Student: What surface of the target does this binder cover?

Tutor: A patch of helices and loops on the damage-inducible protein DinB from Actinomycetota, mixing charged and hydrophobic side chains. All structures and binding outcomes here come from prediction, not measurement.

Student: The target's sequence is: MTISLETILRHMGWANQQIFSQMSHLPDEALGAYITNQEWHVAEILSHITRSADWYVYRISGRQVTETTMPTTMKDIKDLAKKLEKFDSELLELAKQSDRVIEVSRDGVITHWQAATILSQAVHHAIEHRCQAVTALEFKGYKAPDLDDYDVWGYELSTK

The starting nanobody, numbered sequentially like the target, is: QVQLQESGGGLVQAGGSLRLSCAASGRTSSLKNTGWYRQAPGKEREFVATIYDSGFLNYADSVKGRFTISRDNAKNTVYLQMNSLKPEDTAVYYCAARDKESVWGGRRNGPTPDYWGQGTQVTVSS

Modelled complex:
């Protein structure tokens, strides 16, 4: 019996929903918050998290990607969160399969990666960009989600 | 698969106005956002404004209230209306667009445009 990726992927899905839910209560202007690069505003970051999850599912499973639209209001964030919930669930289901080599074609360059590598990247990518979004909100003076509300410790407690 | 052509640059006195146009051709339905960047001599290229396919607008702080970005979907053209121009706005202005189907999952590519125009000079005299 070995330690699996299941807890990390379950936490990712849960944490993504916690942060999107808390952000959905902010004024629409918060979608424009950024740290140093105005092109990395919160709307772009949240869209990027969601679209990337969709593409990681595509990379492993081959099912077609969907369209992820840039949110213009906080209502749109709730729709984005629903899409992300589905994609994160798909990643969890893929982790129950045996590992395999995935051929990835990007800009005419072919590379090969273990499915476990792509799943691991999905987790790290979401962590990094959740942090980026929260930091942008704090930097611009909005009430940002508190890390203690979506960490792995809190996830385990929420399942009890 | 997308080509961008800027027009409308020129010489204008401070306080004046110019309107830049960016005509897009090719697979324009694949564009996520189209916008404007500028580069003054000896400086790094900087973001000016962008309009997303969703209608979301983003402006650099230095141009807010003076510049307006808009789009005519029938003509596949994005406009930058530049009012209250200052000598500091002098630069080559580039139209740039990002593809919806760019695969950038987790790399530091970010919202970097995929397509660039040749640029149009805007000169604001004092």
């Amino acid at each position: 019996m070995t330690i699996s990726l299941e807890t990390i992927l379950r936490h990712m899905g849960w944490a993504n929903q916690q942060i999107f839910s808390q952000m959905s209560h902010l004024p629409d202007e918060a979608l424009g918050a950024y740290i140093t690069n105005q092109e990395w505003h919160v709307a772009e970051i949240l869209s990027h998290i969601t679209r990337s999850a969709d593409w990681y599912v595509y990379r492993i499973s081959g099912r077609q990607v969907t369209e992820t639209t840039m949110p213009t209001t906080m209502k749109d964030i709730k729709d984005l969160a629903k899409k992300l919930e589905k994609f994160d669930s798909e990643l969890l289901e893929l982790a129950k399969q045996s590992d395999r080599v995935i051929e990835v074609s990007r800009d005419g360059v072919i590379t090969h990666w273990q499915a476990a590598t792509i799943l691991s990247q999905a987790v790290h990518h979401a962590i990094e960009h959740r942090c980026q979004a929260v930091t942008a909100l704090e930097f611009k003076g909005y009430k940002a989600p508190d890390l203690d509300d979506y960490d792995v410790w809190g996830y385990e407690l929420s399942t009890k | 698969q997308v080509q961008l052509q800027e027009s409308g640059g020129g010489l204008v006195q401070a306080g004046g106005s110019l309107r830049l146009s960016c005509a897009a051709s090719g697979r324009t339905s694949s564009l996520k956002n189209t916008g404007w960047y500028r580069q003054a001599p000896g400086k790094e290229r900087e973001f000016v404004a962008t309009i997303y396919d969703s209608g979301f607008l983003n402006y650099a702080d230095s141009v807010k209230g003076r510049f307006t970005i808009s789009r005519d979907n029938a003509k596949n053209t994005v406009y930058l209306q530049m009012n209250s121009l200052k000598p500091e706005d002098t630069a080559v202005y580039y139209c740039a667009a990002r593809d919806k189907e760019s695969v950038w999952g987790g790399r530091r590519n970010g919202p970097t445009p995929d397509y660039w125009g040749q640029g149009t000079q805007v000169t604001v005299s004092s």

The first candidate combines F56Q and W104Y. In CDR2, Phe56 rests against target Leu31, His41, Ala43, Met70 and Thr72; in CDR3, Trp104 grazes target Arg51 and Arg106. Is it predicted to bind worse than the start?

Tutor: Yes, far worse, so the start remains our baseline. No reliable pose emerges. Polar glutamine may suit that largely hydrophobic patch poorly, though either substitution could be responsible.

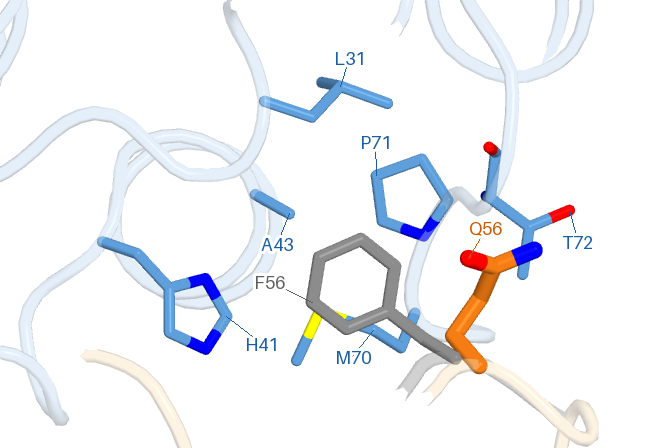
F56Q laid onto the earlier pose, with the old side chain gray, the new one orange, and target residues including Leu31 and Met70 blue. In every panel, a dashed line is a polar contact in that particular model; the discussion ignores those that don't recur across predictions.

Student: In CDR3, Val103 skims target Trp55, and Pro111 lies against target Glu39, Trp40 and Glu44. Does V103Q with P111Y favour binding or disfavour it?

Tutor: It strongly disfavours it in the prediction. The binder has no dependable placement, so contacts cannot explain why.

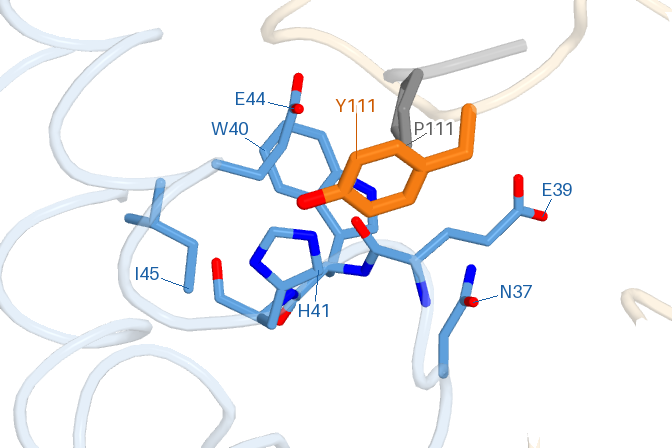
P111Y laid onto the earlier pose, near target Glu39, Trp40 and Glu44.

Student: Gly105 in CDR3 hardly reaches target Ser52, Tyr56 and His125. Could you tell me whether G105D tends to improve or spoil binding?

Tutor: It tends to improve predicted binding, and joins the baseline. Asp105 forms a salt bridge with target Arg106, a charge pairing glycine cannot offer and the likely source of the gain. Binder Lys32 also gains a bridge to target Glu44.

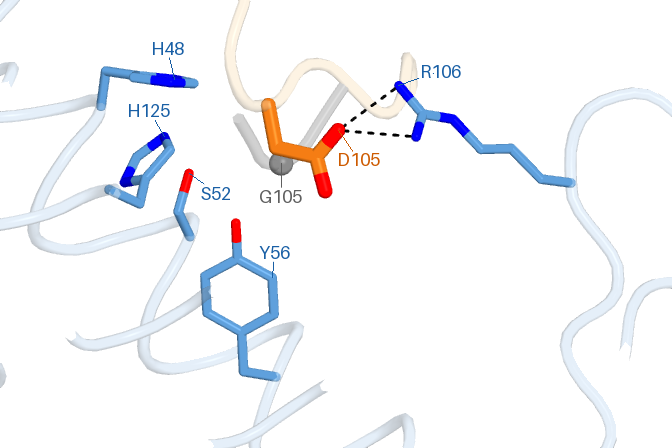
G105D near target Tyr56 and Arg106.

Student: Ser54 in CDR2 touches target Met70 and hydrogen-bonds to its backbone, while binder Phe56 covers the neighbouring patch. Is S54F with F56M tolerated without loss of affinity?

Tutor: No, much of the predicted affinity is lost, and no convincing pose remains. Phenylalanine lacks serine's hydroxyl, which may matter, but methionine's effect cannot be separated.

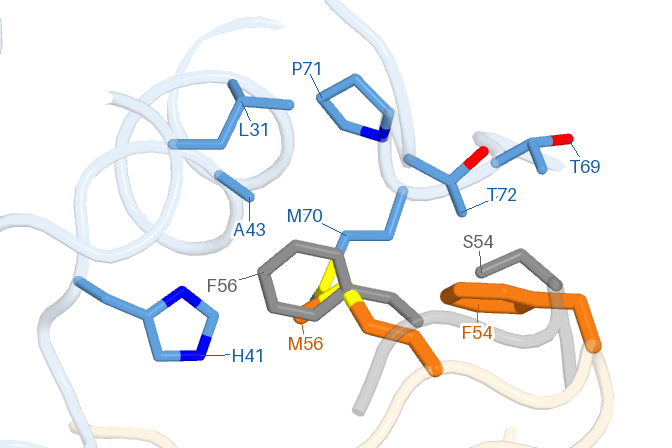
S54F and F56M near target His41, Met70 and Thr72.

Student: Lys32 in CDR1 pairs with target Glu44, and Asn58 in CDR2 bonds to the backbone of target Gln38. Would K32R with N58H likely compromise the binder's hold?

Tutor: Unlikely; the modelled hold stays about the same, and the baseline stands. Arg32 trades the bridge for a hydrogen bond to target Ser47, near the target's like-charged Arg51. His58 keeps the backbone bond and meets target Gly32 and His41. Gains and losses may cancel.

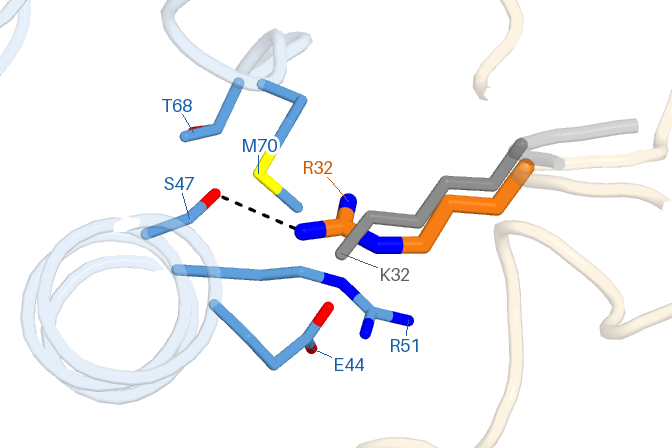
K32R near target Glu44, Ser47 and Arg51.

Student: Binder Phe56 still contacts target Leu31, His41, Met70 and Thr72. Does F56P disrupt the association?

Tutor: Yes, predicted association is severely disrupted, leaving no trustworthy pose. Proline removes the aromatic ring and restricts the backbone, so it may both uncover the patch and distort CDR2.

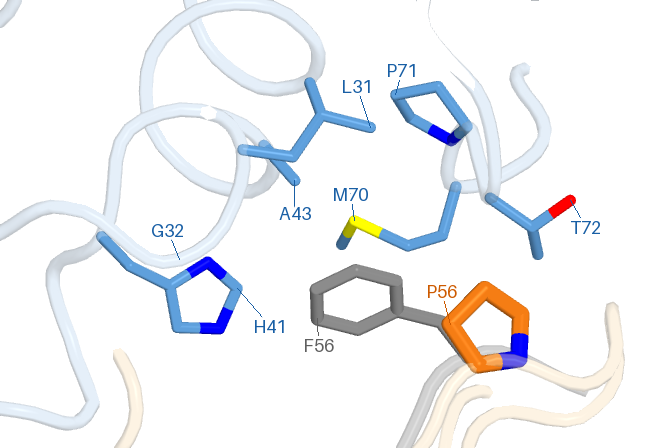
F56P laid onto the earlier pose, near target Leu31, His41 and Met70.

Student: Binder Lys32 bridges to target Glu44, and binder Trp104 now leans on target Trp40 and His48. Is the candidate with K32Y and W104F worse at binding than the baseline?

Tutor: No, it is predicted to be better, and both carry forward. Tyr32 hydrogen-bonds to target Arg51 and touches Met70; Phe104 lies against target Arg51 and Glu67. An uncharged ring may suit the space between arginine and methionine better than lysine, though neither substitution is isolated.

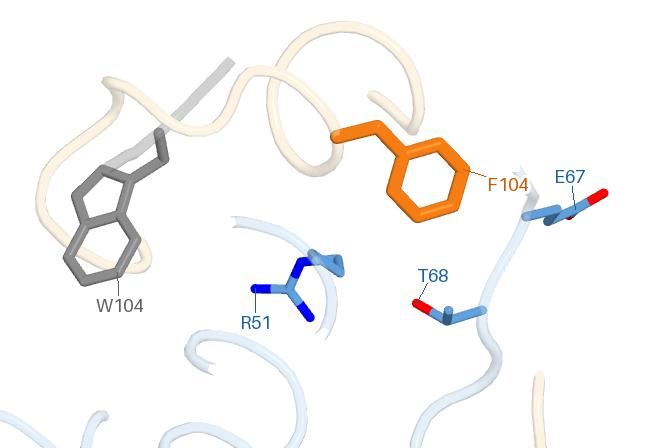
W104F near target Arg51 and Glu67, with the old binder laid onto the new pose.

Student: In CDR2, Ser54 bonds to target Met70, and the backbone of Tyr59 to target Gln38. Does S54L with Y59S favour binding or disfavour it?

Tutor: It disfavours it, by the prediction. Leu54 meets target Arg51 instead, Ser59 scarcely reaches Gln38, and the shifted pose separates binder Tyr52 from target His41. Losing these hydrogen bonds plausibly loosens CDR2.

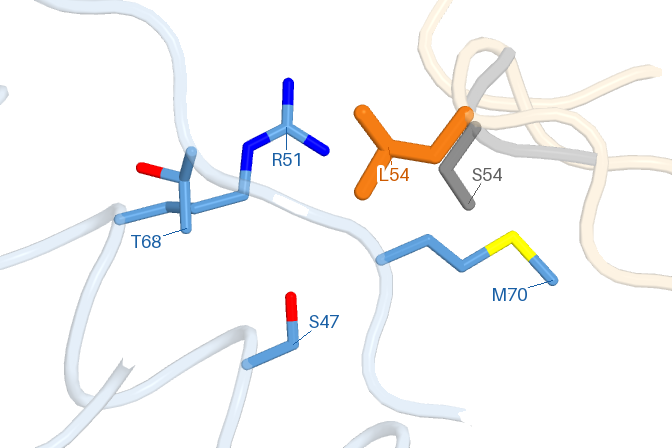
S54L near target Arg51 and Met70, with the old binder laid onto the new pose.

Student: Tyr52 in CDR2 hydrogen-bonds to target His41 and Glu44 and touches Met70; Gly106 in CDR3 brushes target Trp55. Does Y52E with G106Y tend to improve or spoil binding?

Tutor: It tends to spoil predicted binding badly. Glu52 loses both bonds and puts negative charge beside target Glu44. That probably outweighs the new contacts of Tyr106 with target Tyr56, Val104 and Trp113.

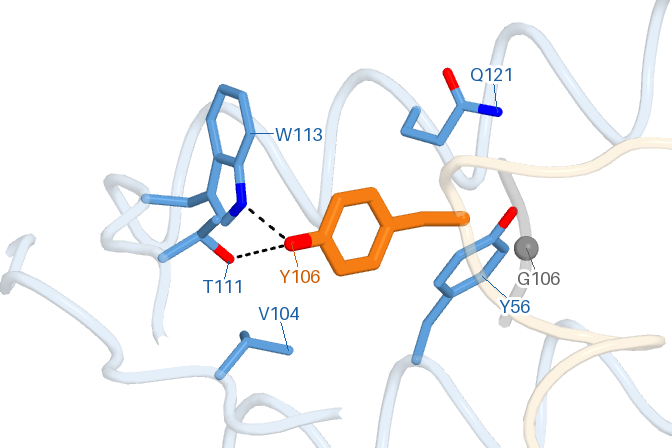
G106Y near target Tyr56, Val104 and Trp113, with the old binder laid onto the new pose.

Student: Binder Tyr52 makes those same bonds; in CDR3, Lys100 grazes target Glu67, and Pro111 rests on target Glu39 and Trp40. Are Y52W, K100I and P111H together tolerated without loss of affinity?

Tutor: No, computed affinity falls. Trp52 bonds to target Glu44 but not His41, Ile100 only skims target Arg51, and His111 bonds to target Trp40. The pose shifts and binder Ser54 leaves target Met70, so weaker CDR2 anchoring may be the cause.

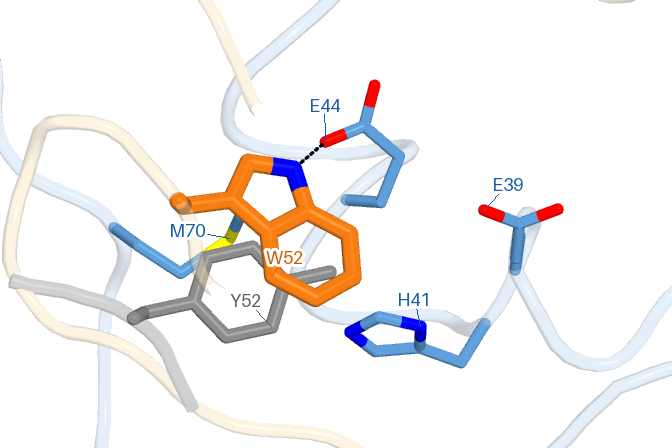
Y52W near target His41, Glu44 and Met70.

Student: Binder Phe56 covers the patch around target Leu31 and Met70, with binder Pro111 on target Glu39 and Trp40. Would F56V with P111Y likely compromise the hold?

Tutor: Unlikely; the expected hold is about the same, and neither is kept. Val56 retains only target Met70, and Tyr111 only target Trp40. The shifted pose may compensate, adding a salt bridge from binder Asp53 to target Arg51.

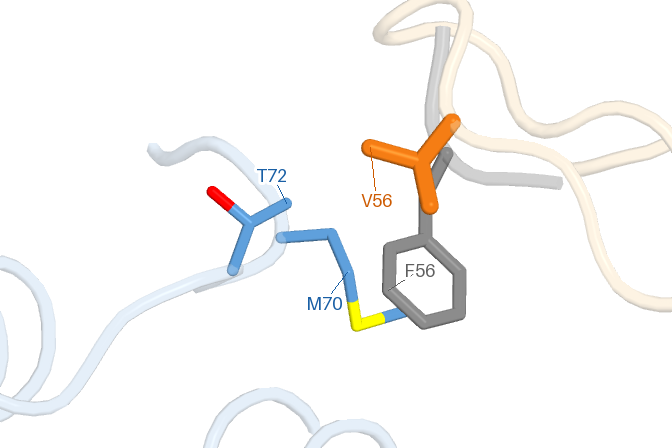
F56V near target Met70 and Thr72, with the old binder laid onto the new pose.

Student: In CDR3, Phe104 contacts target Arg51 and Glu67, and Asn109 brushes target Trp40. Does F104W with N109G disrupt the association?

Tutor: No, predicted association is promoted, and both enter the baseline. The restored Trp104 merely grazes target Arg106, as Gly109 does target Trp40, so the contacts leave this gain unexplained.

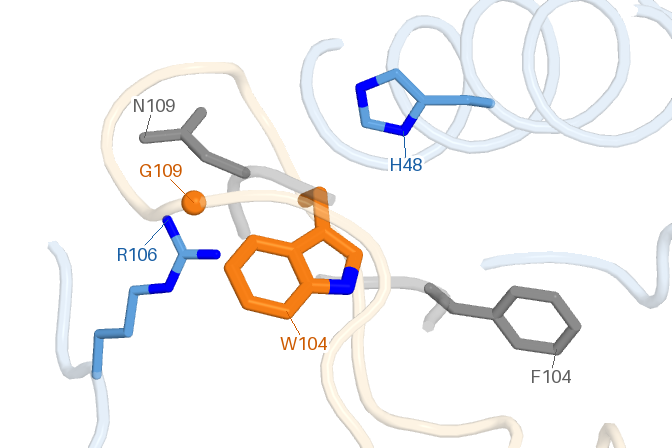
F104W and N109G with target His48 and Arg106, the old binder laid onto the new pose.

Student: Binder Ser54 still bonds to the backbone of target Met70. Is the S54Y candidate worse at binding than the baseline?

Tutor: Yes, far worse in the prediction. Tyr54 touches target Thr69 and Met70 without that bond, and binder Tyr52 loses target His41 as the pose moves. This spot seems to need a hydroxyl on a short side chain.

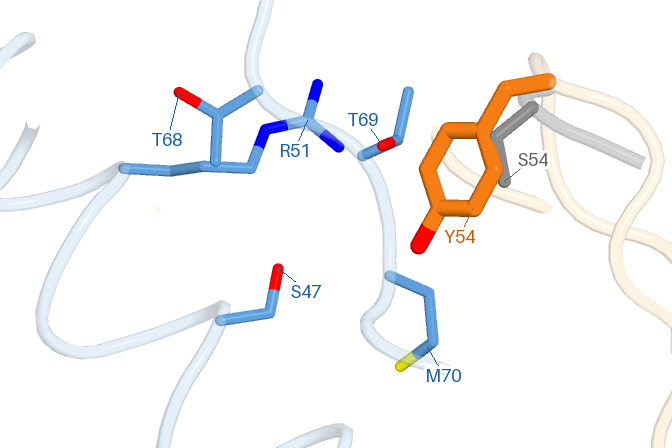
S54Y near target Thr69 and Met70, with the old binder laid onto the new pose.

Student: Binder Tyr52 bonds to target His41 and Glu44, while Arg98 in CDR3 bridges to that glutamate, close to target Arg51. Does Y52F with R98G favour binding or disfavour it?

Tutor: It heavily disfavours modelled binding, and no credible pose results. Removing both hydroxyl and positive charge probably deprives target Glu44 of two partners, though their separate importance is unknown.

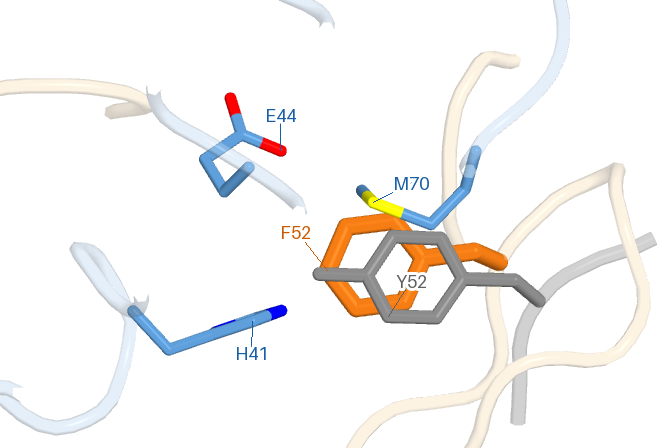
Y52F near target His41, Glu44 and Met70.

Student: Binder Tyr32 lies against target Arg51 and Met70, binder Phe56 covers its usual patch, and Gly110 in CDR3 skims target Trp40. Could you say whether Y32W, F56W and G110P together tend to improve or spoil binding?

Tutor: They tend to improve predicted binding, and all are kept. Trp32 bonds to target Glu44 and contacts Ser47, Arg51, Thr69 and Met70. Trp56 extends the patch to target Gly32, and Pro110 settles on target Glu39 and Trp40. Broader rings and a stiffer loop may help, but no substitution earns the credit alone.

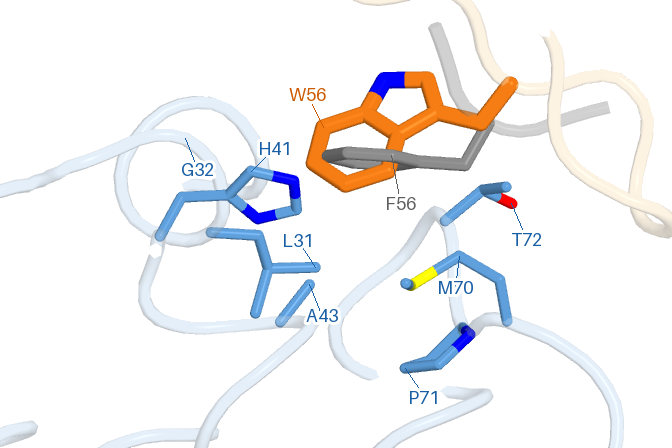
F56W near target Leu31, Gly32, His41 and Met70.

Student: Binder Tyr52 bonds to target His41 and Glu44. In CDR3, Arg107 touches target Glu128 and bonds through its backbone to target Gln132, while Gly109 grazes target Trp40. Are Y52S, R107L and G109W tolerated without loss of affinity?

Tutor: No, predicted affinity drops sharply. Ser52 keeps only target Met70, and Leu107 hardly reaches target Trp113, although Trp109 rests on target Trp40. Serine is probably too short for tyrosine's bonds, and losing Arg107 may add to the cost.

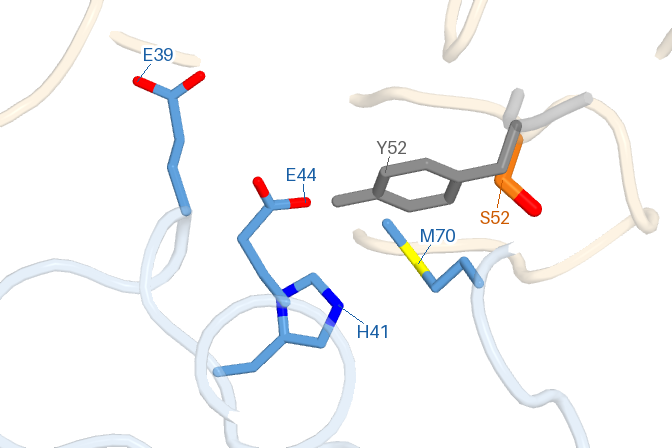
Y52S near target His41, Glu44 and Met70.

Student: Which design comes out best overall?

Tutor: The one carrying K32W, F56W, G105D, N109G and G110P, predicted to bind far better than the start: QVQLQESGGGLVQAGGSLRLSCAASGRTSSLWNTGWYRQAPGKEREFVATIYDSGWLNYADSVKGRFTISRDNAKNTVYLQMNSLKPEDTAVYYCAARDKESVWDGRRGPPTPDYWGQGTQVTVSS

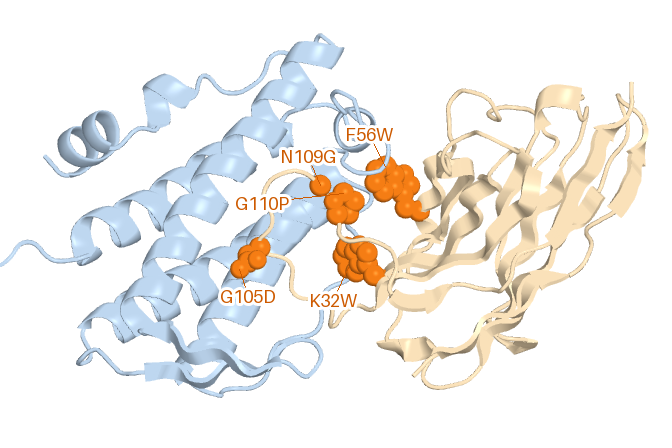
The whole final complex, with the target pale blue, the binder pale orange, and side chains that differ from the start as orange spheres.

Student: So what does this target want from a binder?

Tutor: The predictions favour a precise polar core: Tyr52 reaching target His41 and Glu44, Arg98 pairing with that glutamate, and small Ser54 bonding to the backbone of target Met70. Around it they favour broad aromatics at binder positions 32 and 56, and Gly109 and Pro110 near target Trp40, though these all arrive in combinations. The clearest single gain is negative charge at binder position 105, facing target Arg106.

They argue against bulk at binder position 54, proline at 56, and replacements of Tyr52 that give up its hydrogen bonds or bring an acid beside target Glu44.